# Swapping side chains on a minibinder for RecX

The starting design is a 70-residue minibinder that lays its first helix across regulatory protein RecX from Legionellaceae, with a little help from its second helix. Every complex here is a model, and every binding outcome is a prediction drawn from those models.

Target sequence: MNTLIDAAIKYLSNHYCSEKELIRQLERDFSHVPELDAQIHATIARLRELHLINDNRLAESLSARYIHKGNRFIQQILKQKGVKEEVIEQVLEHIEQEEVRALDEARKKLRGFKNEADEAINTKLARFLSGRGFSHATIKTVLKQLSEEQTT

Starting binder: DLEEIEYRLSILRRIFMYALRRRDRRGIRRVMRRIRRIYDDIDDRGGDDDSRRRRILIRILLRRMRKLAQ

Folding the sequences together gives this model.
Amino acid sequence: MNTLIDAAIKYLSNHYCSEKELIRQLERDFSHVPELDAQIHATIARLRELHLINDNRLAESLSARYIHKGNRFIQQILKQKGVKEEVIEQVLEHIEQEEVRALDEARKKLRGFKNEADEAINTKLARFLSGRGFSHATIKTVLKQLSEEQTT
Amino acid sequence: DLEEIEYRLSILRRIFMYALRRRDRRGIRRVMRRIRRIYDDIDDRGGDDDSRRRRILIRILLRRMRKLAQ
């Protein structure tokens, strides 16, 4: 193959990947190439110019897919995907607040708990929200909000 | 799901144009095959209007790509 860019474009056509994942794939497939790091850097720069890779948009699409999860879960998915920390921070800042998302999820789950004791419901809701990666502070706020809605 | 599909299609459309300009017929077929697989994988069993609309738009996209590739 005459260029790393042809291999990269082939890989991009078949995979939903970040720049970091693409770099790692090229390092694996072309480990024999002299000055590979420089050639990969040039390849990534060219792909950005062509708008064939965009980690900001990838992170936005992933965060939207997992909007029903807490910020910790979304952050871990984006880190695992190889998205840079500053992009993760920007995405988490711009999506709906964790408390609003958690309240929406809790309300959906609550409808399935009809006829249970209030104390058992709170325990199950806390466990449910924790399993989705919502923070303890968020869970406390949501449970307090739901309790106040039930008494008024 | 739909957000992932929109991102993937946007990248694939750009790869298609890149392949078209370079007369890379294997690249063109590869992209169109991948878009077709995305189309086949979209599940509209629940009667979801967004999924049905997405499948229609992808069908239109593939038709346009076939014309451009000829």

Near the binder's N-terminus, E4 pairs with the target's R65, while Y7 lies against target Y16, R57, L58 and S61. Farther along, binder I11, I15 and Y18 cover a mostly hydrophobic stretch that includes target I9, L12, L50 and L52. Each mutant is compared with the parent sequence, the best design up to that point.

## D1S/R34N

Binder D1 only grazes target R65, and R34, in the second helix, brushes target S13 and N14.

The mutant is superior by the score and becomes the parent sequence. S1 rests against R65, while N34 hydrogen-bonds to N14 and the backbone of S13. A short amide seems well matched to this polar spot, though either swap could supply the gain.

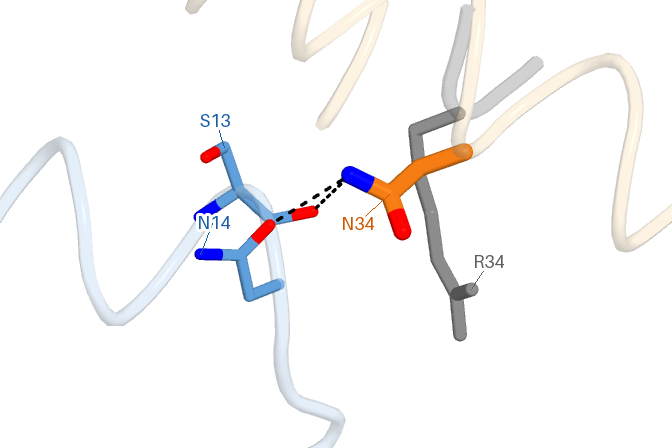
R34N beside target S13 and N14, with the old side chain in gray, the new one in orange and target residues in blue. Here and below, any dashes link polar atoms that lie close in one sampled model; the description keeps to bonds found in a majority of the models.

## L12K/R14N/N34Y

Binder L12 leans on target S13, R14 lies against target H51, and N34 bonds to target S13 and N14.

These swaps are predicted to diminish binding sharply. K12 and the binder's new N14 both bond to target backbone, but Y34 merely rests on target N14, and the binder's N-terminal end loses contacts. The new bonds apparently cannot make up for those losses.

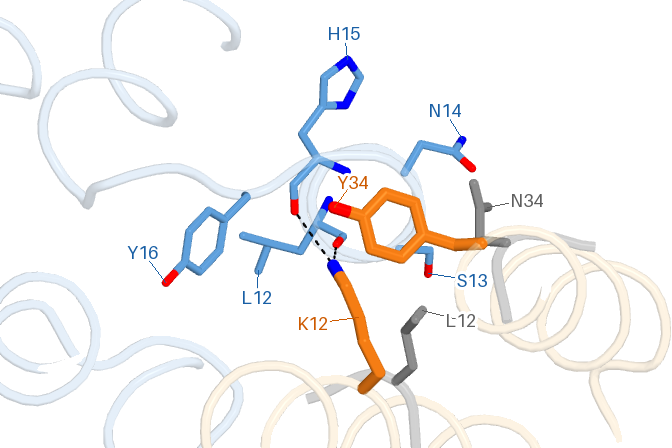
N34Y and L12K with target L12 through Y16.

## R8K/Y18E

In the parent sequence, binder R8 bonds to the backbone of target L12 and S13 and lies along H15 and Y16. Binder Y18 covers target I9 and L50.

The result is far inferior by the score, and the model finds no reliable placement for the binder. Lysine keeps the charge but lacks arginine's broad hydrogen-bonding head, and glutamate brings charge to a greasy patch. Either could be responsible.

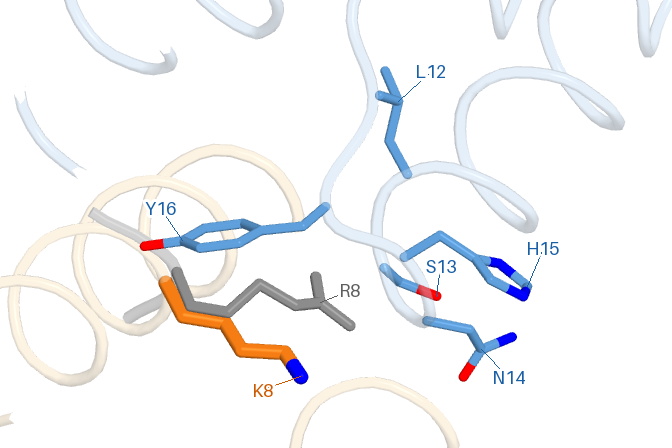
R8K with target L12 through Y16.

## E4P/A19Y

Binder E4 touches target Y16 and forms a salt bridge with R65. Binder A19 has no consistent partner.

This pair is predicted to boost binding and is carried forward. P4 sits against target S61 and R65, Y19 reaches target I9, and binder Y7 gains a bond to the backbone of N54. The salt bridge appears dispensable. Proline is often tolerated in a helix's first turn, and the tyrosine may help by covering more hydrophobic surface.

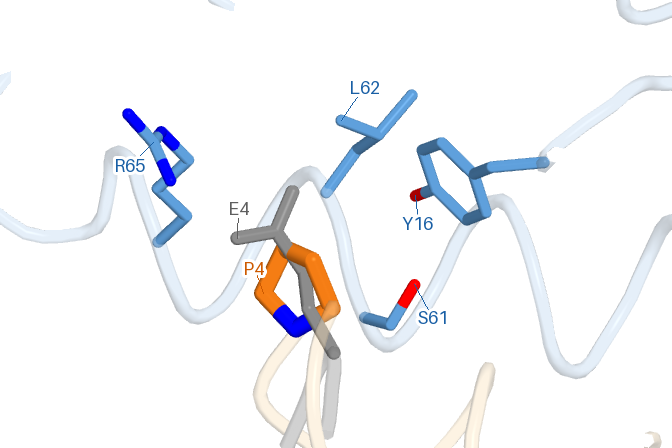
E4P with target Y16, S61, L62 and R65.

## L2Y/L12I

Binder L2 now touches target R57 and S61, and binder L12 still leans on target S13.

The mutant is inferior by the score. Y2 lies against R65 instead, binder P4 loses that contact, and I12 hardly reaches S13. Binder R8 also gives up its bond to the backbone of target L12, so the swaps may nudge the helix out of position.

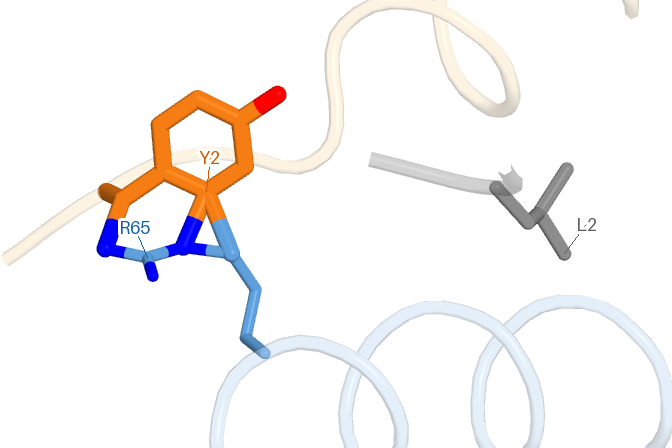
L2Y near target R65, with the old binder overlaid on the new pose.

## I15V/Y18R

Binder I15 nestles among target I9, L12 and S13, while Y18 covers target I9 and L50.

Predicted binding diminishes. The binder adopts a different pose, in which neither V15 nor R18 keeps a lasting contact. Shrinking one side chain and charging the other probably weakens the hydrophobic fit.

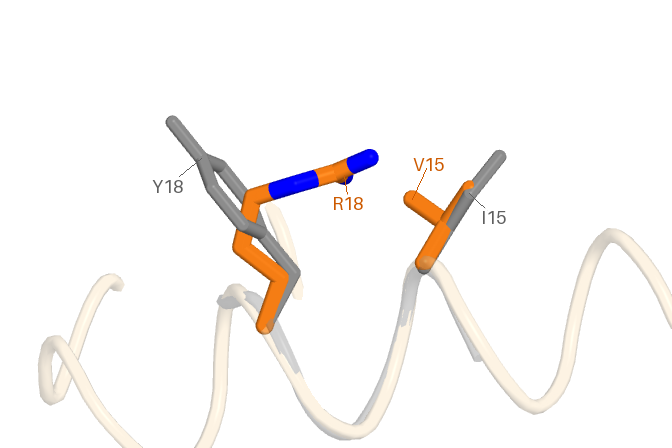
I15V and Y18R, with the old binder overlaid on the new pose and no target residue near enough to draw.

## R8E/Y18I

These swaps replace binder R8, which bonds to the backbone of target L12 and S13, and Y18, the ring over target I9 and L50.

By the score, the mutant is greatly inferior, and its docking is too uncertain to read contacts from. Glutamate cannot donate hydrogen bonds to backbone carbonyls as arginine does, a plausible cause, although the shorter I18 may contribute.

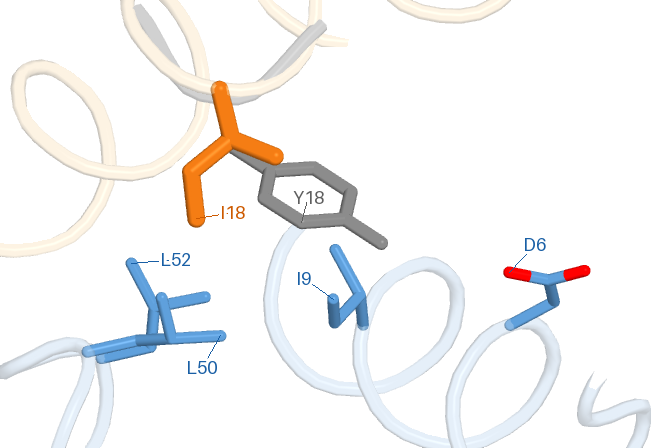
Y18I with target D6, I9, L50 and L52, the mutant overlaid on the earlier design's pose.

## E3S/P4V/I11Q

Binder E3 skims target S61, A64 and R65. P4 sits against target S61 and R65, and I11 against target L52.

Together, the swaps are predicted to boost binding, making this the new parent sequence. S3 bonds to the backbone of S61 and R65, V4 fits against Y16 and R65, and Q11 bonds to the backbone of L52. Binder L2 loses its contacts and Y7 its bond to N54. A small hydroxyl beside a compact hydrophobic group may seat this end of the helix better, but no swap is tested alone.

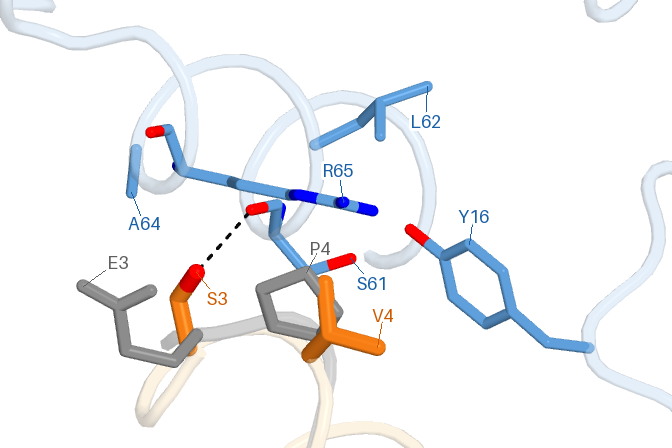
P4V and E3S with target Y16, S61, L62, A64 and R65.

## L12M/V31A/N34F

Binder L12 touches target S13, which V31 just brushes. N34 bonds to target S13 and N14.

This mutant proves inferior by the score. M12 preserves the S13 contact, A31 falls out of reach, and F34 rests on N14 without bonding. As with tyrosine, a ring at position 34 forfeits asparagine's hydrogen bonds, which may explain the decline.

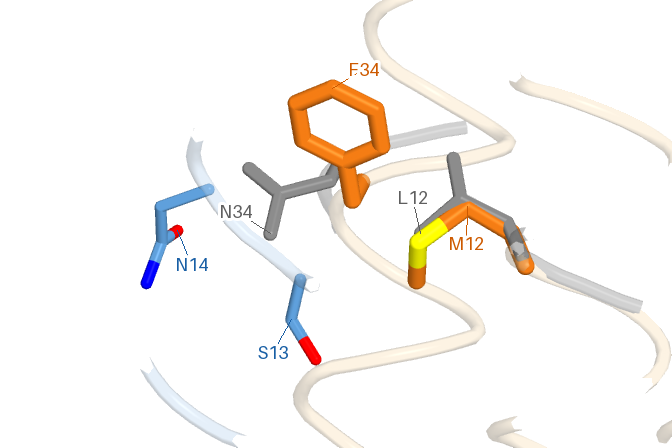
N34F and L12M with target S13 and N14.

## S3T/R8N

Binder S3 bonds to the backbone of target S61 and R65. R8 bonds to that of target L12, S13 and now H15.

The prediction is for greatly diminished binding. T3 touches target A64 instead, and N8 only grazes Y16. Both positions lose their backbone bonds, probably because asparagine is too short and threonine's extra methyl fits awkwardly.

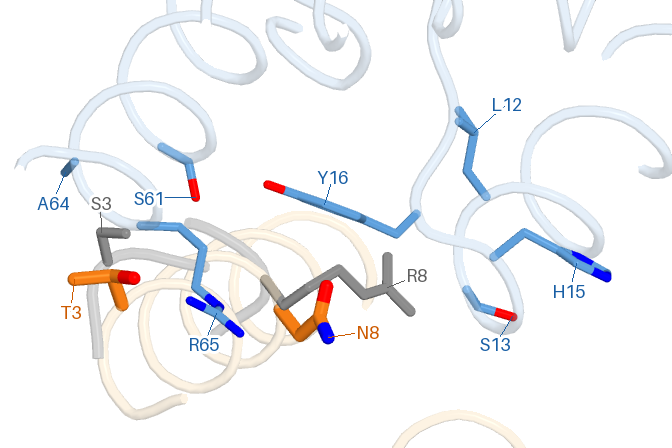
R8N and S3T with target L12, S13, H15, Y16, S61, A64 and R65.

## Q11I/R14N

Binder Q11 bonds to the backbone of target L52, and R14 lies against target H51.

The mutant is about level by the score, so the parent sequence stays. I11 restores the hydrophobic contact with L52, while binder N14 touches H51 and bonds to its backbone. Both positions seem flexible, though a gain at one could mask a loss at the other.

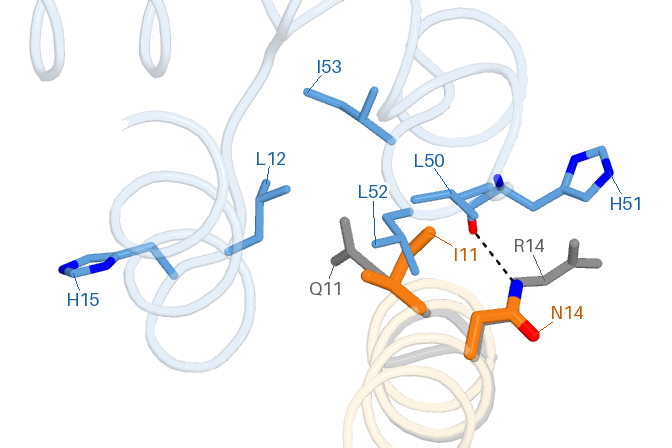
Q11I and R14N with target L12, H15 and L50 through I53.

## R8Q/Q11R

Binder R8 bonds to the backbone of target L12, S13 and H15 and lies along H15 and Y16. Q11 bonds to the backbone of target L52.

The exchange is predicted to diminish binding. Q8 keeps the bonds to L12 and H15, but loses the S13 bond and the close fit along H15 and Y16. R11 reaches the backbone of target H15, C17 and L52. An arginine one turn away apparently does not replace the original.

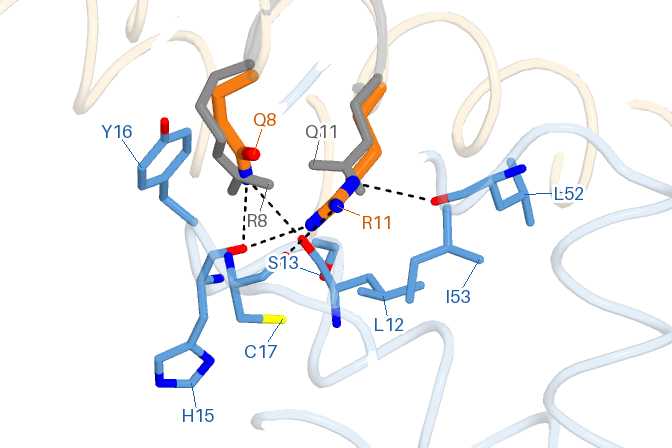
R8Q and Q11R with target L12, S13, H15, Y16, C17, L52 and I53.

## S3H/R14F

Binder S3 bonds to the backbone of target S61 and R65, and R14 touches target H51.

The mutant comes out inferior by the score. F14 maintains the H51 contact, whereas H3 rests on S61 and A64 without serine's bonds. That makes position 3 the likelier cause, despite a new bond from binder Y18 to target D6.

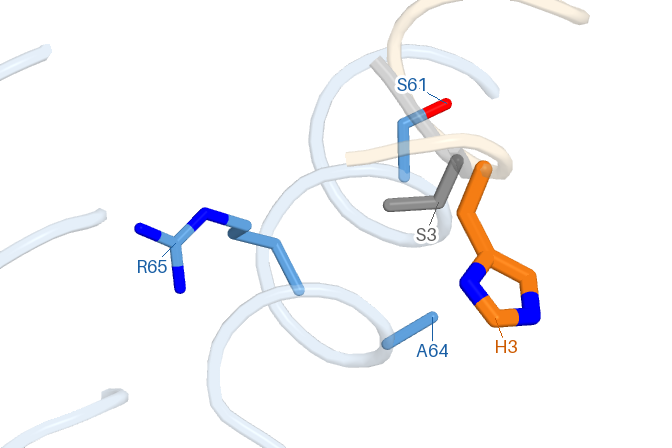
S3H with target S61, A64 and R65.

## S3Q/Y18I

Binder S3 holds the backbone of target S61 and R65, while Y18 now spans target I9, L50 and L52.

Binding is predicted to diminish. Q3 finds no stable partner, binder S1 and V4 lose their contacts, and I18 only skims I9 and L52. Both ends of the contact strip seem to loosen. Y18I also accompanied the larger drop with R8E, which hints that glutamate did much of that damage.

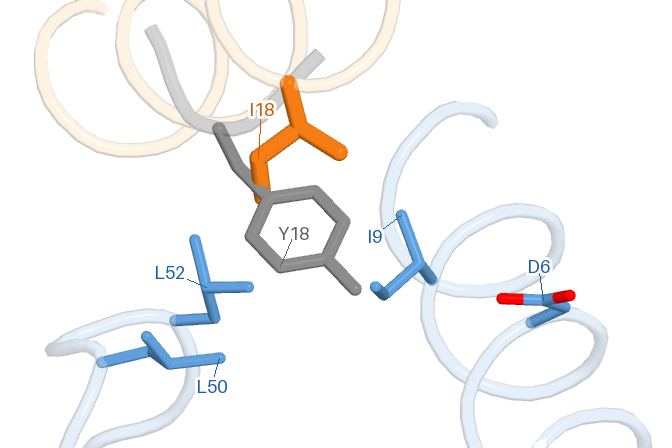
Y18I with target D6, I9, L50 and L52.

## R8I/I15V/V31I

Binder R8 bonds to the backbone of target L12, S13 and H15. I15 touches target L12 and S13, and V31 brushes S13.

This combination is far inferior by the score. I8 touches target Y16 but has no side-chain donor for hydrogen bonds. V15 shifts to target I9, and I31 remains peripheral. Losing arginine is the likeliest cause, perhaps compounded by the smaller valine.

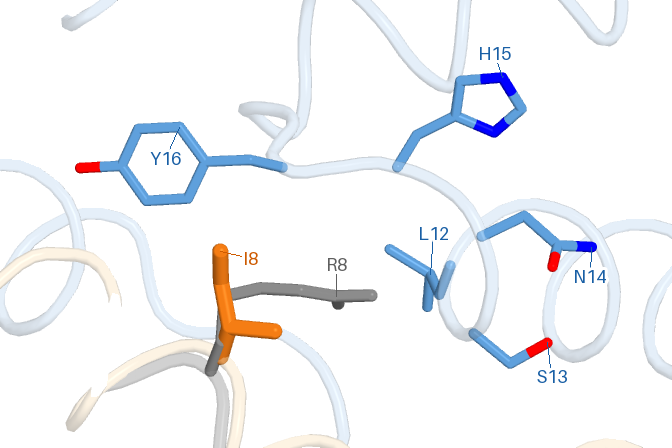
R8I with target L12 through Y16.

## Y7Q/R8Q/R30L

Binder Y7 spans target Y16, R57, L58 and S61, and R8 bonds to the backbone of target L12, S13 and H15. R30 touches target N14 and K10, whose positive charge it shares.

The swaps are predicted to diminish binding. Q7 keeps only Y16 and S61, and Q8 only Y16. L30 touches K10 and S13 without the repulsion, but any benefit seems outweighed. Binder Q11 switches to the backbone of target L12 and H15, which may cushion the loss of R8.

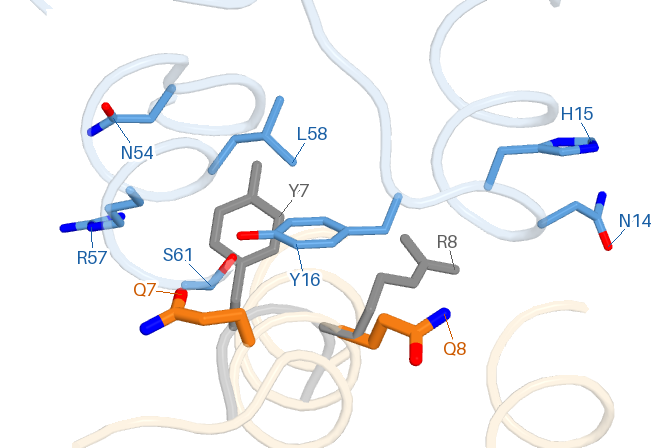
Y7Q and R8Q with target N14, H15, Y16, N54, R57, L58 and S61.

## The resulting design

The overall best is the E3S/P4V/I11Q mutant, which differs from the start by D1S/E3S/E4V/I11Q/A19Y/R34N. It is far superior to the start by the score, and its interface is modeled with confidence.

Final binder: SLSVIEYRLSQLRRIFMYYLRRRDRRGIRRVMRNIRRIYDDIDDRGGDDDSRRRRILIRILLRRMRKLAQ

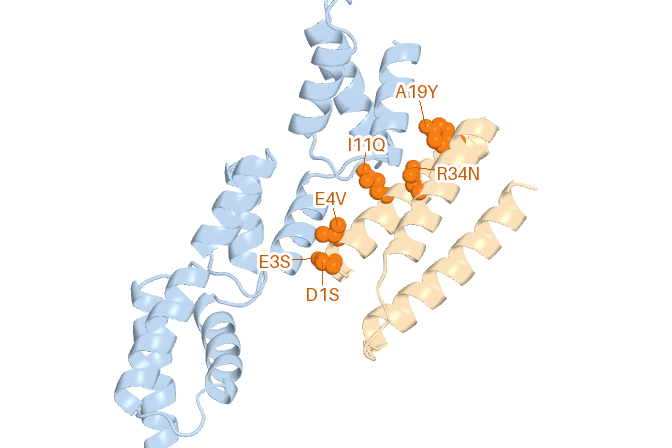
The whole final complex, with the target in pale blue, the binder in pale orange and side chains changed from the start as orange spheres.

## What RecX wants from a binder

The predictions favor polar side chains that reach the target's backbone. Binder R8 is the clearest case, bonding to target L12, S13 and H15. Every mutant replacing it fares worse, those with glutamine least severely, though other swaps always come along. A small serine at binder position 3 suits the backbone of target S61 and R65, and asparagine at 34 suits target S13 and N14.

Around those bonds, the models favor hydrophobic coverage: binder V4 against target Y16 and R65, Y7 across Y16, R57, L58 and S61, I15 beside L12 and S13, and Y18 and Y19 over the patch around I9. Binder positions 11 and 14 appear more forgiving.

The predictions argue against replacing binder R8, enlarging S3, putting a ring at 34, trimming Y7 or I15, and making position 18 smaller or charged. Binder R22 and R30 still sit near the like charges of target R46 and K10, and whether relieving either alone would help remains untested.